# A minibinder on the sheet edge of a grass dioxygenase

The surface this binder covers is the edge of a beta sheet, where backbone groups are free to hydrogen-bond and hydrophobic side chains lie on either side. It belongs to 1,2-dihydroxy-3-keto-5-methylthiopentene dioxygenase from the grass family, Poaceae. Every structure and binding outcome here is a computer prediction, and none comes from an experiment.

Target sequence: MINIFLMQDICDVCPEKLPNYEAKIKNFFEEHLHTDEEIRYCLEGSGYFDVRDQNDQWIRIAVKKGGMIVLPAGMYHRFTLDTDNYIKAMRLFVGEPVWTPYNRPHDHLPARKEYVDRIINRGGNQAVEAR

Starting binder, 76 residues: EEEEKDIVILMIIKLNGKPYPYIMLRVTEKQAPEILKDLLELLREGKLSEIEAKKSEETNEVEVEINGKKYKATLV

Predicted complex (target, then binder):
């Protein structure tokens, strides 16, 4: 059984092509989570995804042409461009996307609690603050 | 060029059975579309969290298997 509702969206992030560019760039850099698991694929250009490690410290991940990143539901992240100021990216998910970003903190959401339990707590019997 | 790039980032739930935040595959740019296809199949089936990475104590190499294919990887 395969879910046939794979969705894709291609976005050129640059001042000339992205409507409301300044507002959107600012929003991308707000630390947030989504409740859907997704894949981001870099078709052209480059950029940075910042994610948190198990000690809640930033890790900066550089993506460039051909690069892809899996973003689990409930993982806080943010995005910014590098000095080349351009990325063309494909966003891929299953079913109908919920584009709503939830700016940190939103630790009450089920997707966040499941992420914390699966990724952070499964390293043993250690409890991680999940507020 | 067609060589060595750390261009595929997986948020691997298990490295040798333990959680790990993410891992980078060392692949060529030409391999990326096939890897994307495999990842999309796993996403469609809800199995991305089942991807496993293994680190060899003997060689210190990290390997990830996706849809029966093996890739060298680095830890971050």
């Amino acid at each position: 059984m395969i879910n046939i509702f794979l969705m894709q969206d291609i976005c050129d992030v640059c001042p000339e092509k992205l409507p409301n560019y300044e507002a959107k760039i600012k929003n991308f850099f707000e630390e947030h989570l989504h409740t859907d698991e997704e894949i981001r694929y870099c078709l052209e250009g480059s950029g940075y995804f910042d994610v948190r490690d198990q000690n809640d410290q930033w890790i900066r991940i550089a993506v460039k042409k051909g690069g892809m990143i899996v973003l689990p539901a409930g993982m806080y992240h943010r995005f910014t461009l590098d000095t080349d100021n351009y990325i063309k990216a494909m966003r891929l998910f299953v079913g109908e996307p919920v584009w709503t970003p939830y700016n940190r903190p939103h630790d009450h959401l089920p997707a966040r609690k499941e992420y914390v339990d699966r990724i952070i707590n499964r390293g043993g019997n250690q409890a991680v603050e999940a507020r | 060029e067609e060589e060595e790039k750390d261009i595929v980032i997986l948020m691997i739930i298990k490295l040798n059975g333990k959680p790990y935040p993410y891992i980078m595959l060392r692949v060529t740019e030409k391999q990326a579309p096939e890897i994307l296809k495999d990842l999309l199949e796993l996403l469609r089936e809800g199995k991305l969290s089942e991807i496993e990475a293994k680190k060899s104590e003997e060689t210190n190499e990290v390997e990830v298997e996706i849809n029966g294919k093996k890739y060298k990887a680095t830890l971050v």

At the start, the binder's first strand runs along the sheet edge, with Ile9 hydrogen-bonded, backbone to backbone, to target Met68. A binder helix lays Leu36, Leu39, Leu40 and Leu43 against the sheet. Each candidate carries several swaps in the binder and is compared with the incumbent, the best design so far. Only a candidate that beats the incumbent passes its swaps on.

## The helix against the sheet

What happens when the helix takes E29K, A32E, L43A and R44K? Predicted binding is reduced, and no reliable bound structure emerges. In the incumbent, Leu43 nestles among target Leu6, Glu37, Ile39, Phe93 and Val94, a space alanine would probably leave partly empty. E29K also puts a positive charge where the binder meets target Lys65, so the blame may be shared.

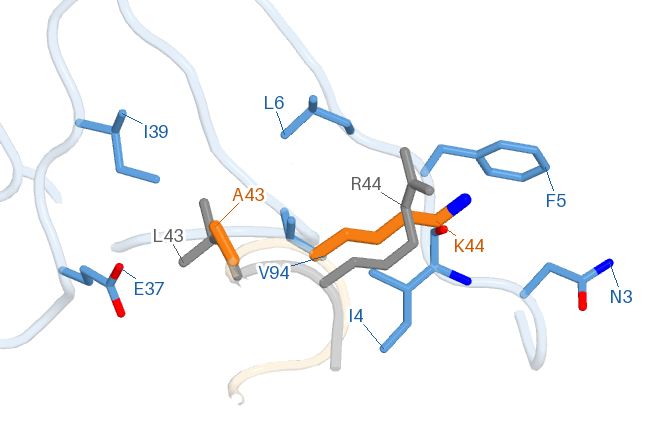
L43A and R44K near target Leu6, Ile39 and Val94, with old side chains gray, new ones orange and target residues blue. Dashes in these pictures mark polar contacts in a single prediction; the discussion ignores those that don't recur across predictions.

How does the set I9V, I13L, L43N and R44I fare? It is inferior by the score, and its placement is uncertain. Asparagine is close to leucine in size but brings a polar amide to a largely oily site. Valine also shortens the side chain that Ile9 rests against target Ile61 and Ile69.

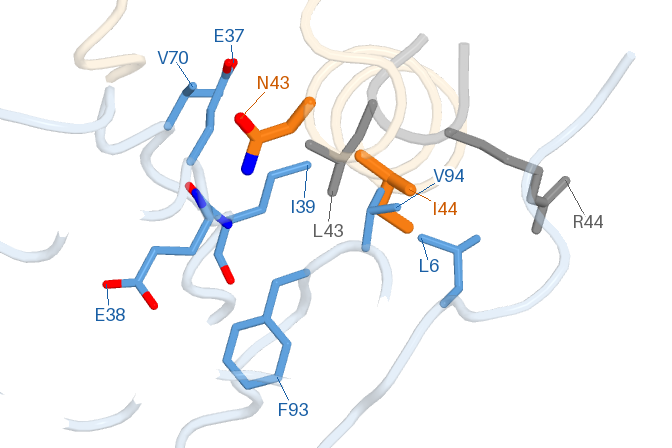
L43N and R44I, laid onto the incumbent's pose, near target Leu6, Ile39 and Val94.

And if the swaps are M11K, Y22F, L43A and R44P? The predicted loss is large. With no dependable structure, we can only list suspects: lysine puts a charge where Met11 meets target Val70, Pro72 and Met75, alanine removes most of Leu43's side chain, and proline tends to disrupt a helix.

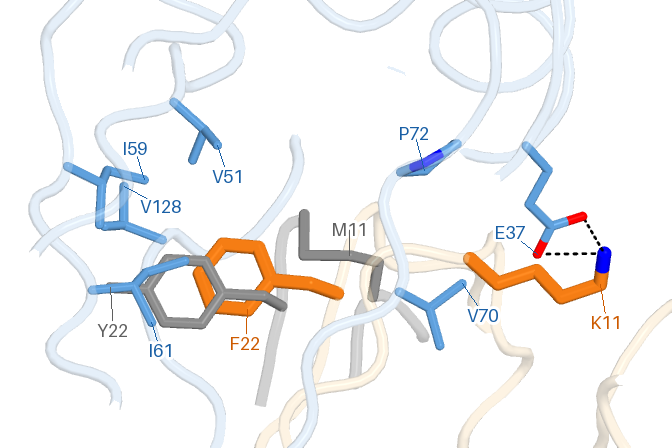
Y22F and M11K with target Val51, Ile59, Ile61, Val70 and Pro72.

What would you expect from I13K with L36W? The pair is predicted to be severely damaging, and the binder cannot be placed with confidence. Ile13 has no lasting contact with the target, whereas Leu36 fits against target Tyr41 and Met68. Tryptophan may be too bulky there, though lysine at position 13 could also unsettle the binder's own fold.

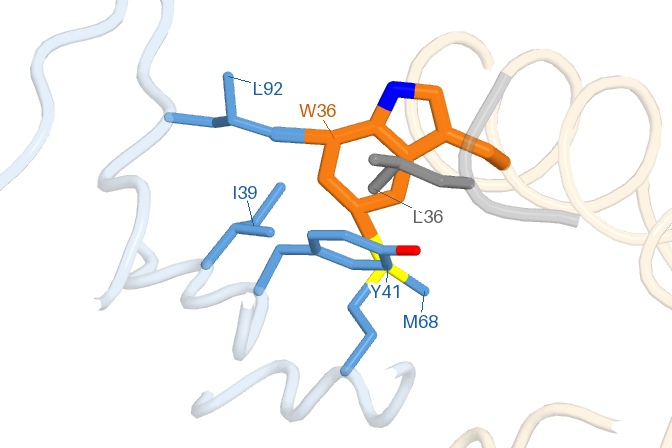
L36W beside target Ile39, Tyr41, Met68 and Leu92.

## The strand edge and nearby loops

Where do M11V, E29Q, L40F and E45A take us? They bring a predicted loss, with the new contacts unresolved. Short, branched valine may not span the patch that Met11 covers around target Pro72. Phenylalanine also demands more room where Leu40 meets target Leu92.

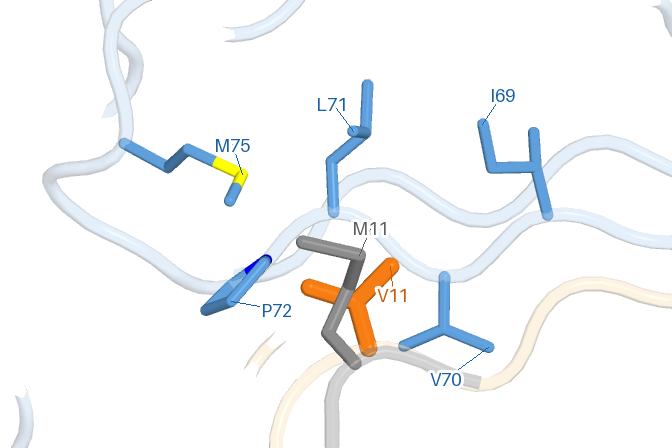
M11V beside target Val70, Pro72 and Met75.

What comes of I9K, K18L, P19E and P21G together? Predicted binding is sharply reduced, leaving no trustworthy arrangement to inspect. Lysine replaces a hydrophobic partner of target Ile61 and Ile69. The two prolines only graze the target, but removing them may loosen the binder's backbone just ahead of Tyr22.

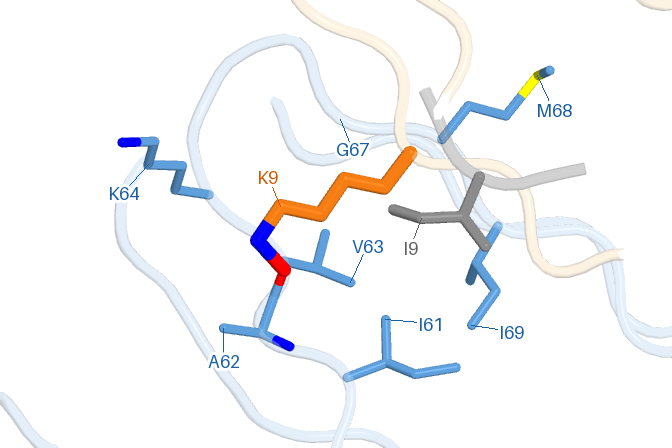
I9K near target Ile61, Met68 and Ile69.

Do E45D and L48A make a difference? They do: the candidate is inferior by the score, and its docking is unclear. In the incumbent, Glu45 merely brushes target Ile2, while the loop residue Leu48 leans on target Glu37. Trimming that leucine may cost packing, and aspartate generally suits a helix less well than glutamate.

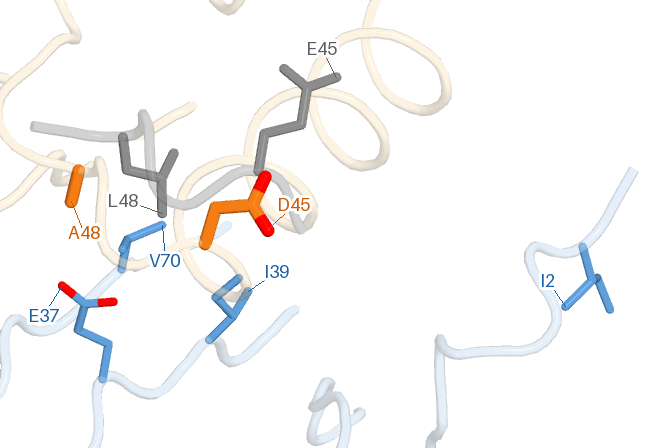
L48A and E45D with target Ile2, Glu37, Ile39 and Val70.

How about Y22M with A32L? This combination is predicted to be damaging, and it yields no convincing complex. The ring of Tyr22 covers target Val51, Ile59 and Ile61, a broad contact that flexible methionine may not reproduce. Ala32 sits against target Gly66, where leucine could crowd the backbone.

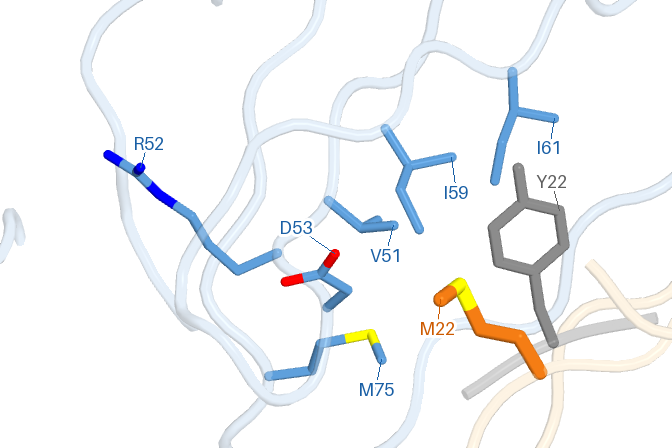
Y22M beside target Val51, Ile59 and Ile61.

What follows from V8I, Y20N, Y22W and E45R? The result is a predicted loss, without a settled binding position. Of the four original residues, only Tyr22 makes substantial contact with the target. A poor fit for the larger tryptophan ring is therefore plausible, although this candidate does not isolate it.

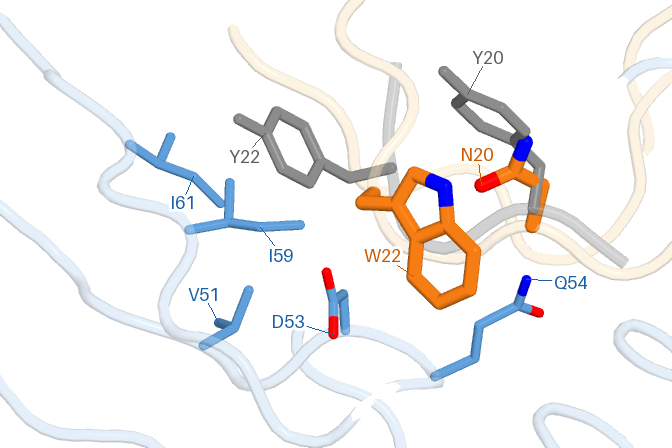
Y22W and Y20N near target Val51, Asp53, Ile59 and Ile61.

## Along the helix face

Which way do K18Q, I35M, L40E and R44K move the design? Predicted binding is reduced, and the bound geometry is in doubt. Leu40 ordinarily lies against target Leu92. Glutamate would have to shed water to occupy that hydrophobic spot, which makes it the likeliest culprit.

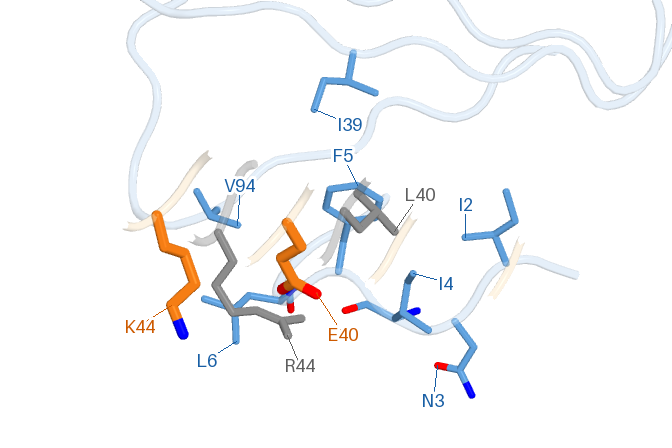
R44K and L40E near target Ile2, Leu6, Ile39 and Val94.

What do A32S and R44M do? They deliver a predicted gain, and this candidate becomes the incumbent. Ser32 keeps alanine's contact with target Gly66 and adds hydrogen bonds to that residue's backbone and to target Tyr41. Where Arg44 lay against target Ile2 and Leu6, Met44 settles on target Ile4, Phe5 and Val94, and binder Leu36 now reaches target Leu92. A small hydroxyl in a tight space and a flexible, uncharged chain on an oily patch both make chemical sense, but their contributions cannot be separated.

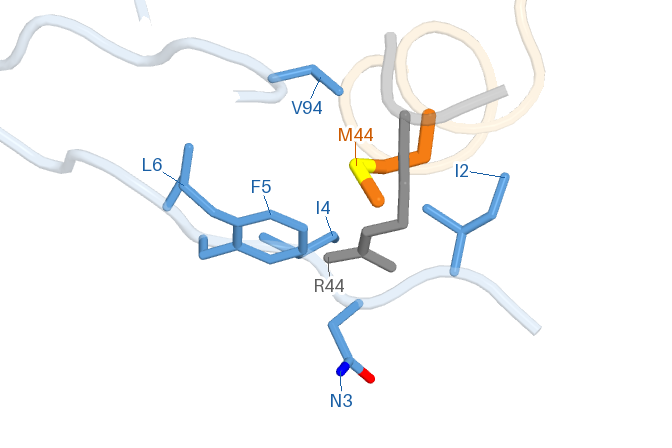
R44M with target Ile2, Ile4, Phe5, Leu6 and Val94.

How does this incumbent respond to I9K and L36K? The candidate is inferior by the score, despite new hydrogen bonds. Lys9 trades packing against target Met68 for target Ile61 and Ile69, bonds to the backbone of target Ala62, and pairs its own backbone with target Met68 and Val70. Lys36 bonds to target Tyr41 and Gly66 but gives up target Leu92. Binder Val8, Tyr22 and Glu29 also lose contacts. Perhaps the new bonds cannot repay the lost packing and the partial burial of two charges.

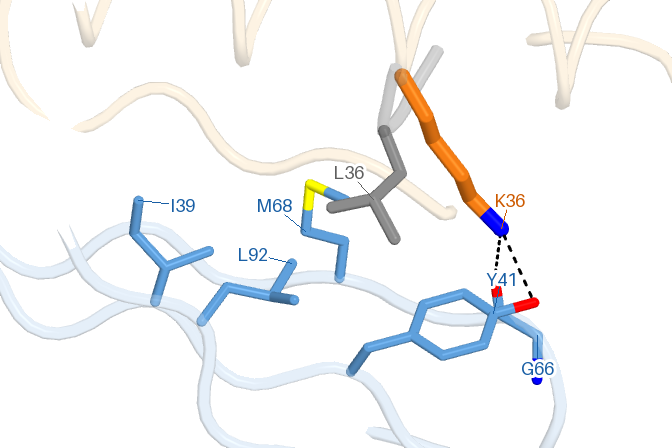
L36K among target Tyr41, Gly66, Met68 and Leu92.

## The first strand and its surroundings

What is the effect of D6P, I7V, L10M and P33K? Predicted binding is improved, and all four swaps carry forward. The binder shifts on the target. Whereas Leu10 only skimmed target Val70, Met10 presses against target Ile61 and Ile69 and pairs its backbone with target Met68 and Val70. Val7 stays on target Gly66, while Pro6 and Lys33 make only glancing contact.

Farther away, binder Lys18, Tyr20 and Pro21 gain target Gly124, Val128 and Ile119 respectively, as binder Val8 and Ile12 give up some packing. Better seating of the strand is a reasonable explanation, though no single swap can claim it.

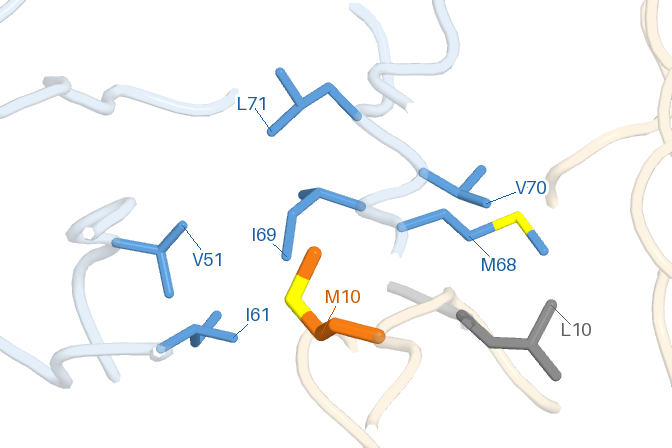
L10M beside target Ile61, Met68, Ile69 and Val70.

Do K33R and S49V tip the balance? Predicted binding is essentially unchanged, so the incumbent stays. Arg33, like lysine, hardly reaches target Tyr41. In the loop after the binder's helix, Ser49's hydrogen bond to target Arg118 gives way to valine packing against target Pro72, apparently an even trade.

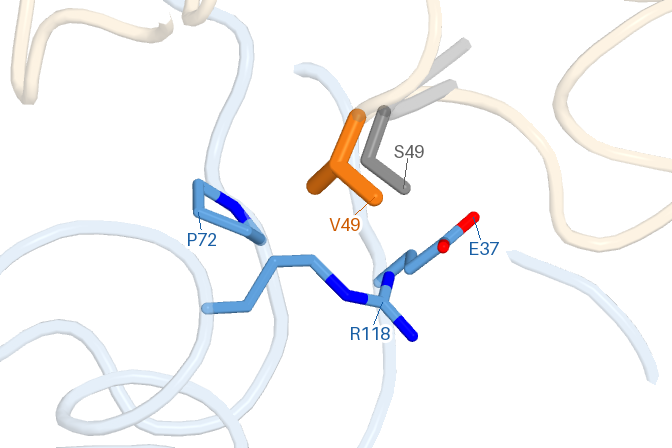
S49V near target Glu37, Pro72 and Arg118.

What if I9Y is paired with L75P? A large predicted loss follows. Tyr9 lies against target Ile69 instead of Met68, and Pro75 drops leucine's contact with target Val128. Binder Met10 loses its backbone bond to target Met68, while binder Tyr20 and Met24 lose target Val128 and Ile61. The bulky ring may disturb the strand pairing, or proline may distort the binder's last strand.

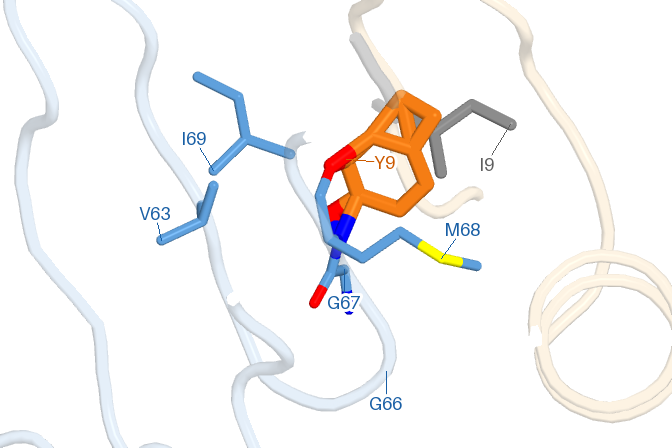
I9Y beside target Gly67, Met68 and Ile69.

## The rim and the core

How do Y20H and P21Y perform? They are predicted to be damaging. His20 contacts target Ile119 in place of Val128, while Tyr21 abandons proline's seat on target Ile119 and Ile120 and scarcely meets the target. Binder Tyr22 gains target Met75, but binder Lys18, Met24 and Ile35 lose contacts. Compact, rigid proline may be what shapes this loop to the target's helix.

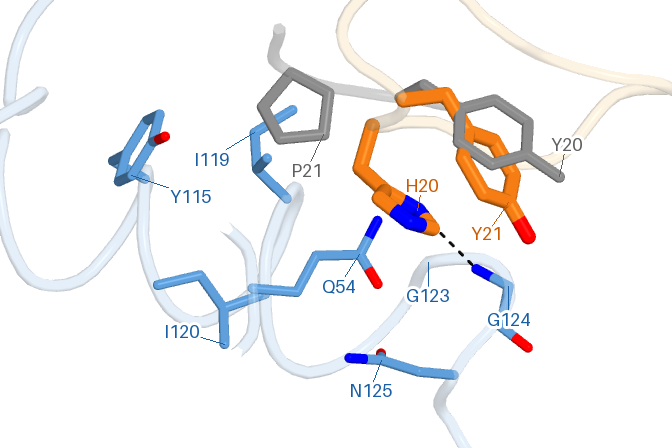
Y20H and P21Y near target Gln54, Ile119, Ile120 and Asn125.

And what of P21G with N60L? Predicted binding is reduced. Position 60 stays clear of the target either way, while Gly21 lets go of target Ile119 and Ile120. Binder Tyr22 and Ser32 gain packing, but binder Ile12, Lys18 and Tyr20 lose contacts with the target's C-terminal region. This again suggests that Pro21 organizes its neighbors.

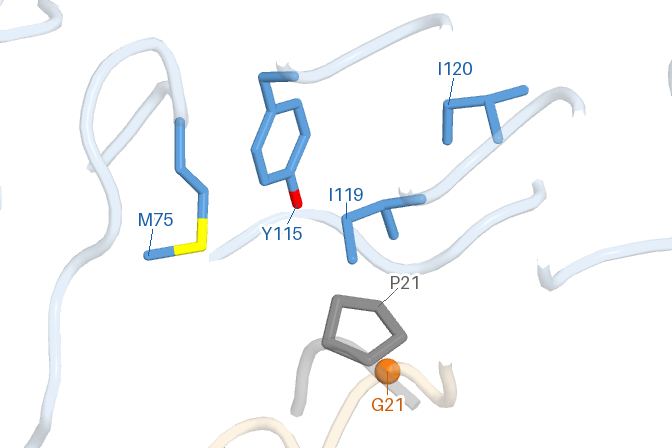
P21G with target Met75, Tyr115, Ile119 and Ile120.

What is your guess for L36E and N60Y? The candidate is far inferior by the score, with no credible bound arrangement. In the incumbent, Leu36 is surrounded by target Ile39, Tyr41, Met68 and Leu92, while Asn60 lies off the interface. Placing a carboxylate in that hydrophobic cluster is the probable cause.

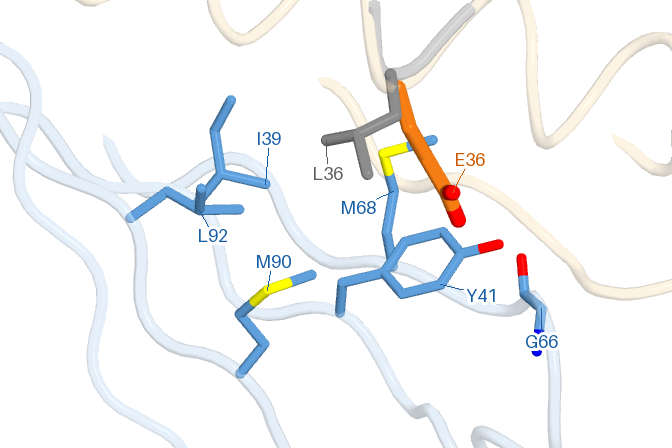
L36E, laid onto the incumbent's pose, among target Ile39, Tyr41, Met68 and Leu92.

Where do L15I and S49N leave us? They are predicted to be advantageous, and both are kept. Ile15 loses leucine's contact with target Val128, as binder Tyr20 and Leu75 lose theirs. Asn49 gives up serine's hydrogen bond to target Arg118 and only brushes target Ile119, against which binder Pro19 now packs. These contacts do not readily explain the gain.

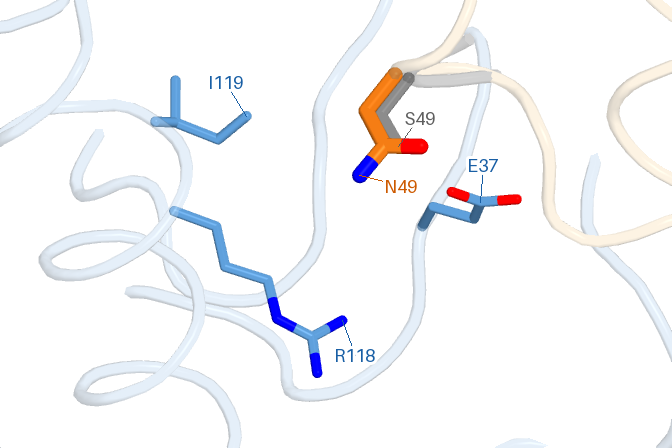
S49N near target Glu37, Arg118 and Ile119.

## The whole interface

That candidate is the best overall, far superior to the start by the score, and its interface is predicted with confidence. It carries D6P, I7V, L10M, L15I, A32S, P33K, R44M and S49N.

Final binder: EEEEKPVVIMMIIKINGKPYPYIMLRVTEKQSKEILKDLLELLMEGKLNEIEAKKSEETNEVEVEINGKKYKATLV

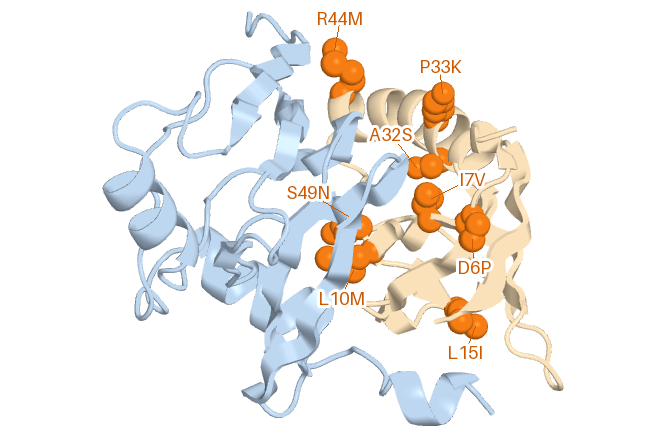
The final complex, with the target pale blue, the binder pale orange and side chains that differ from the start as orange spheres.

So what does this target want from a binder? The predictions favor a strand paired with its sheet edge, with binder Val8 and Met10 bonding through their backbones to target Met68, and Met10 also to target Val70. Hydrophobic, nonaromatic side chains at binder positions 9 to 11 cover that edge.

On the binder's helix, they favor leucines at 36, 39, 40 and 43, followed by Leu48 in the loop, over the patch around target Ile39, Met68 and Leu92. A small hydrogen-bond donor at 32 and methionine at 44 are favored as a pair. At the rim, they favor keeping binder Pro21 against target Ile119 and binder Tyr22 against target Ile59.

The predictions disfavor charge at binder positions 36 and 40, small or polar residues at 43, large rings at 9 and 36, and replacement of Pro21 or Tyr22. Each of these lessons is inferred from swaps made in combination. Together they suggest preserving strand pairing and hydrophobic packing first, and adding hydrogen bonds only where both stay intact.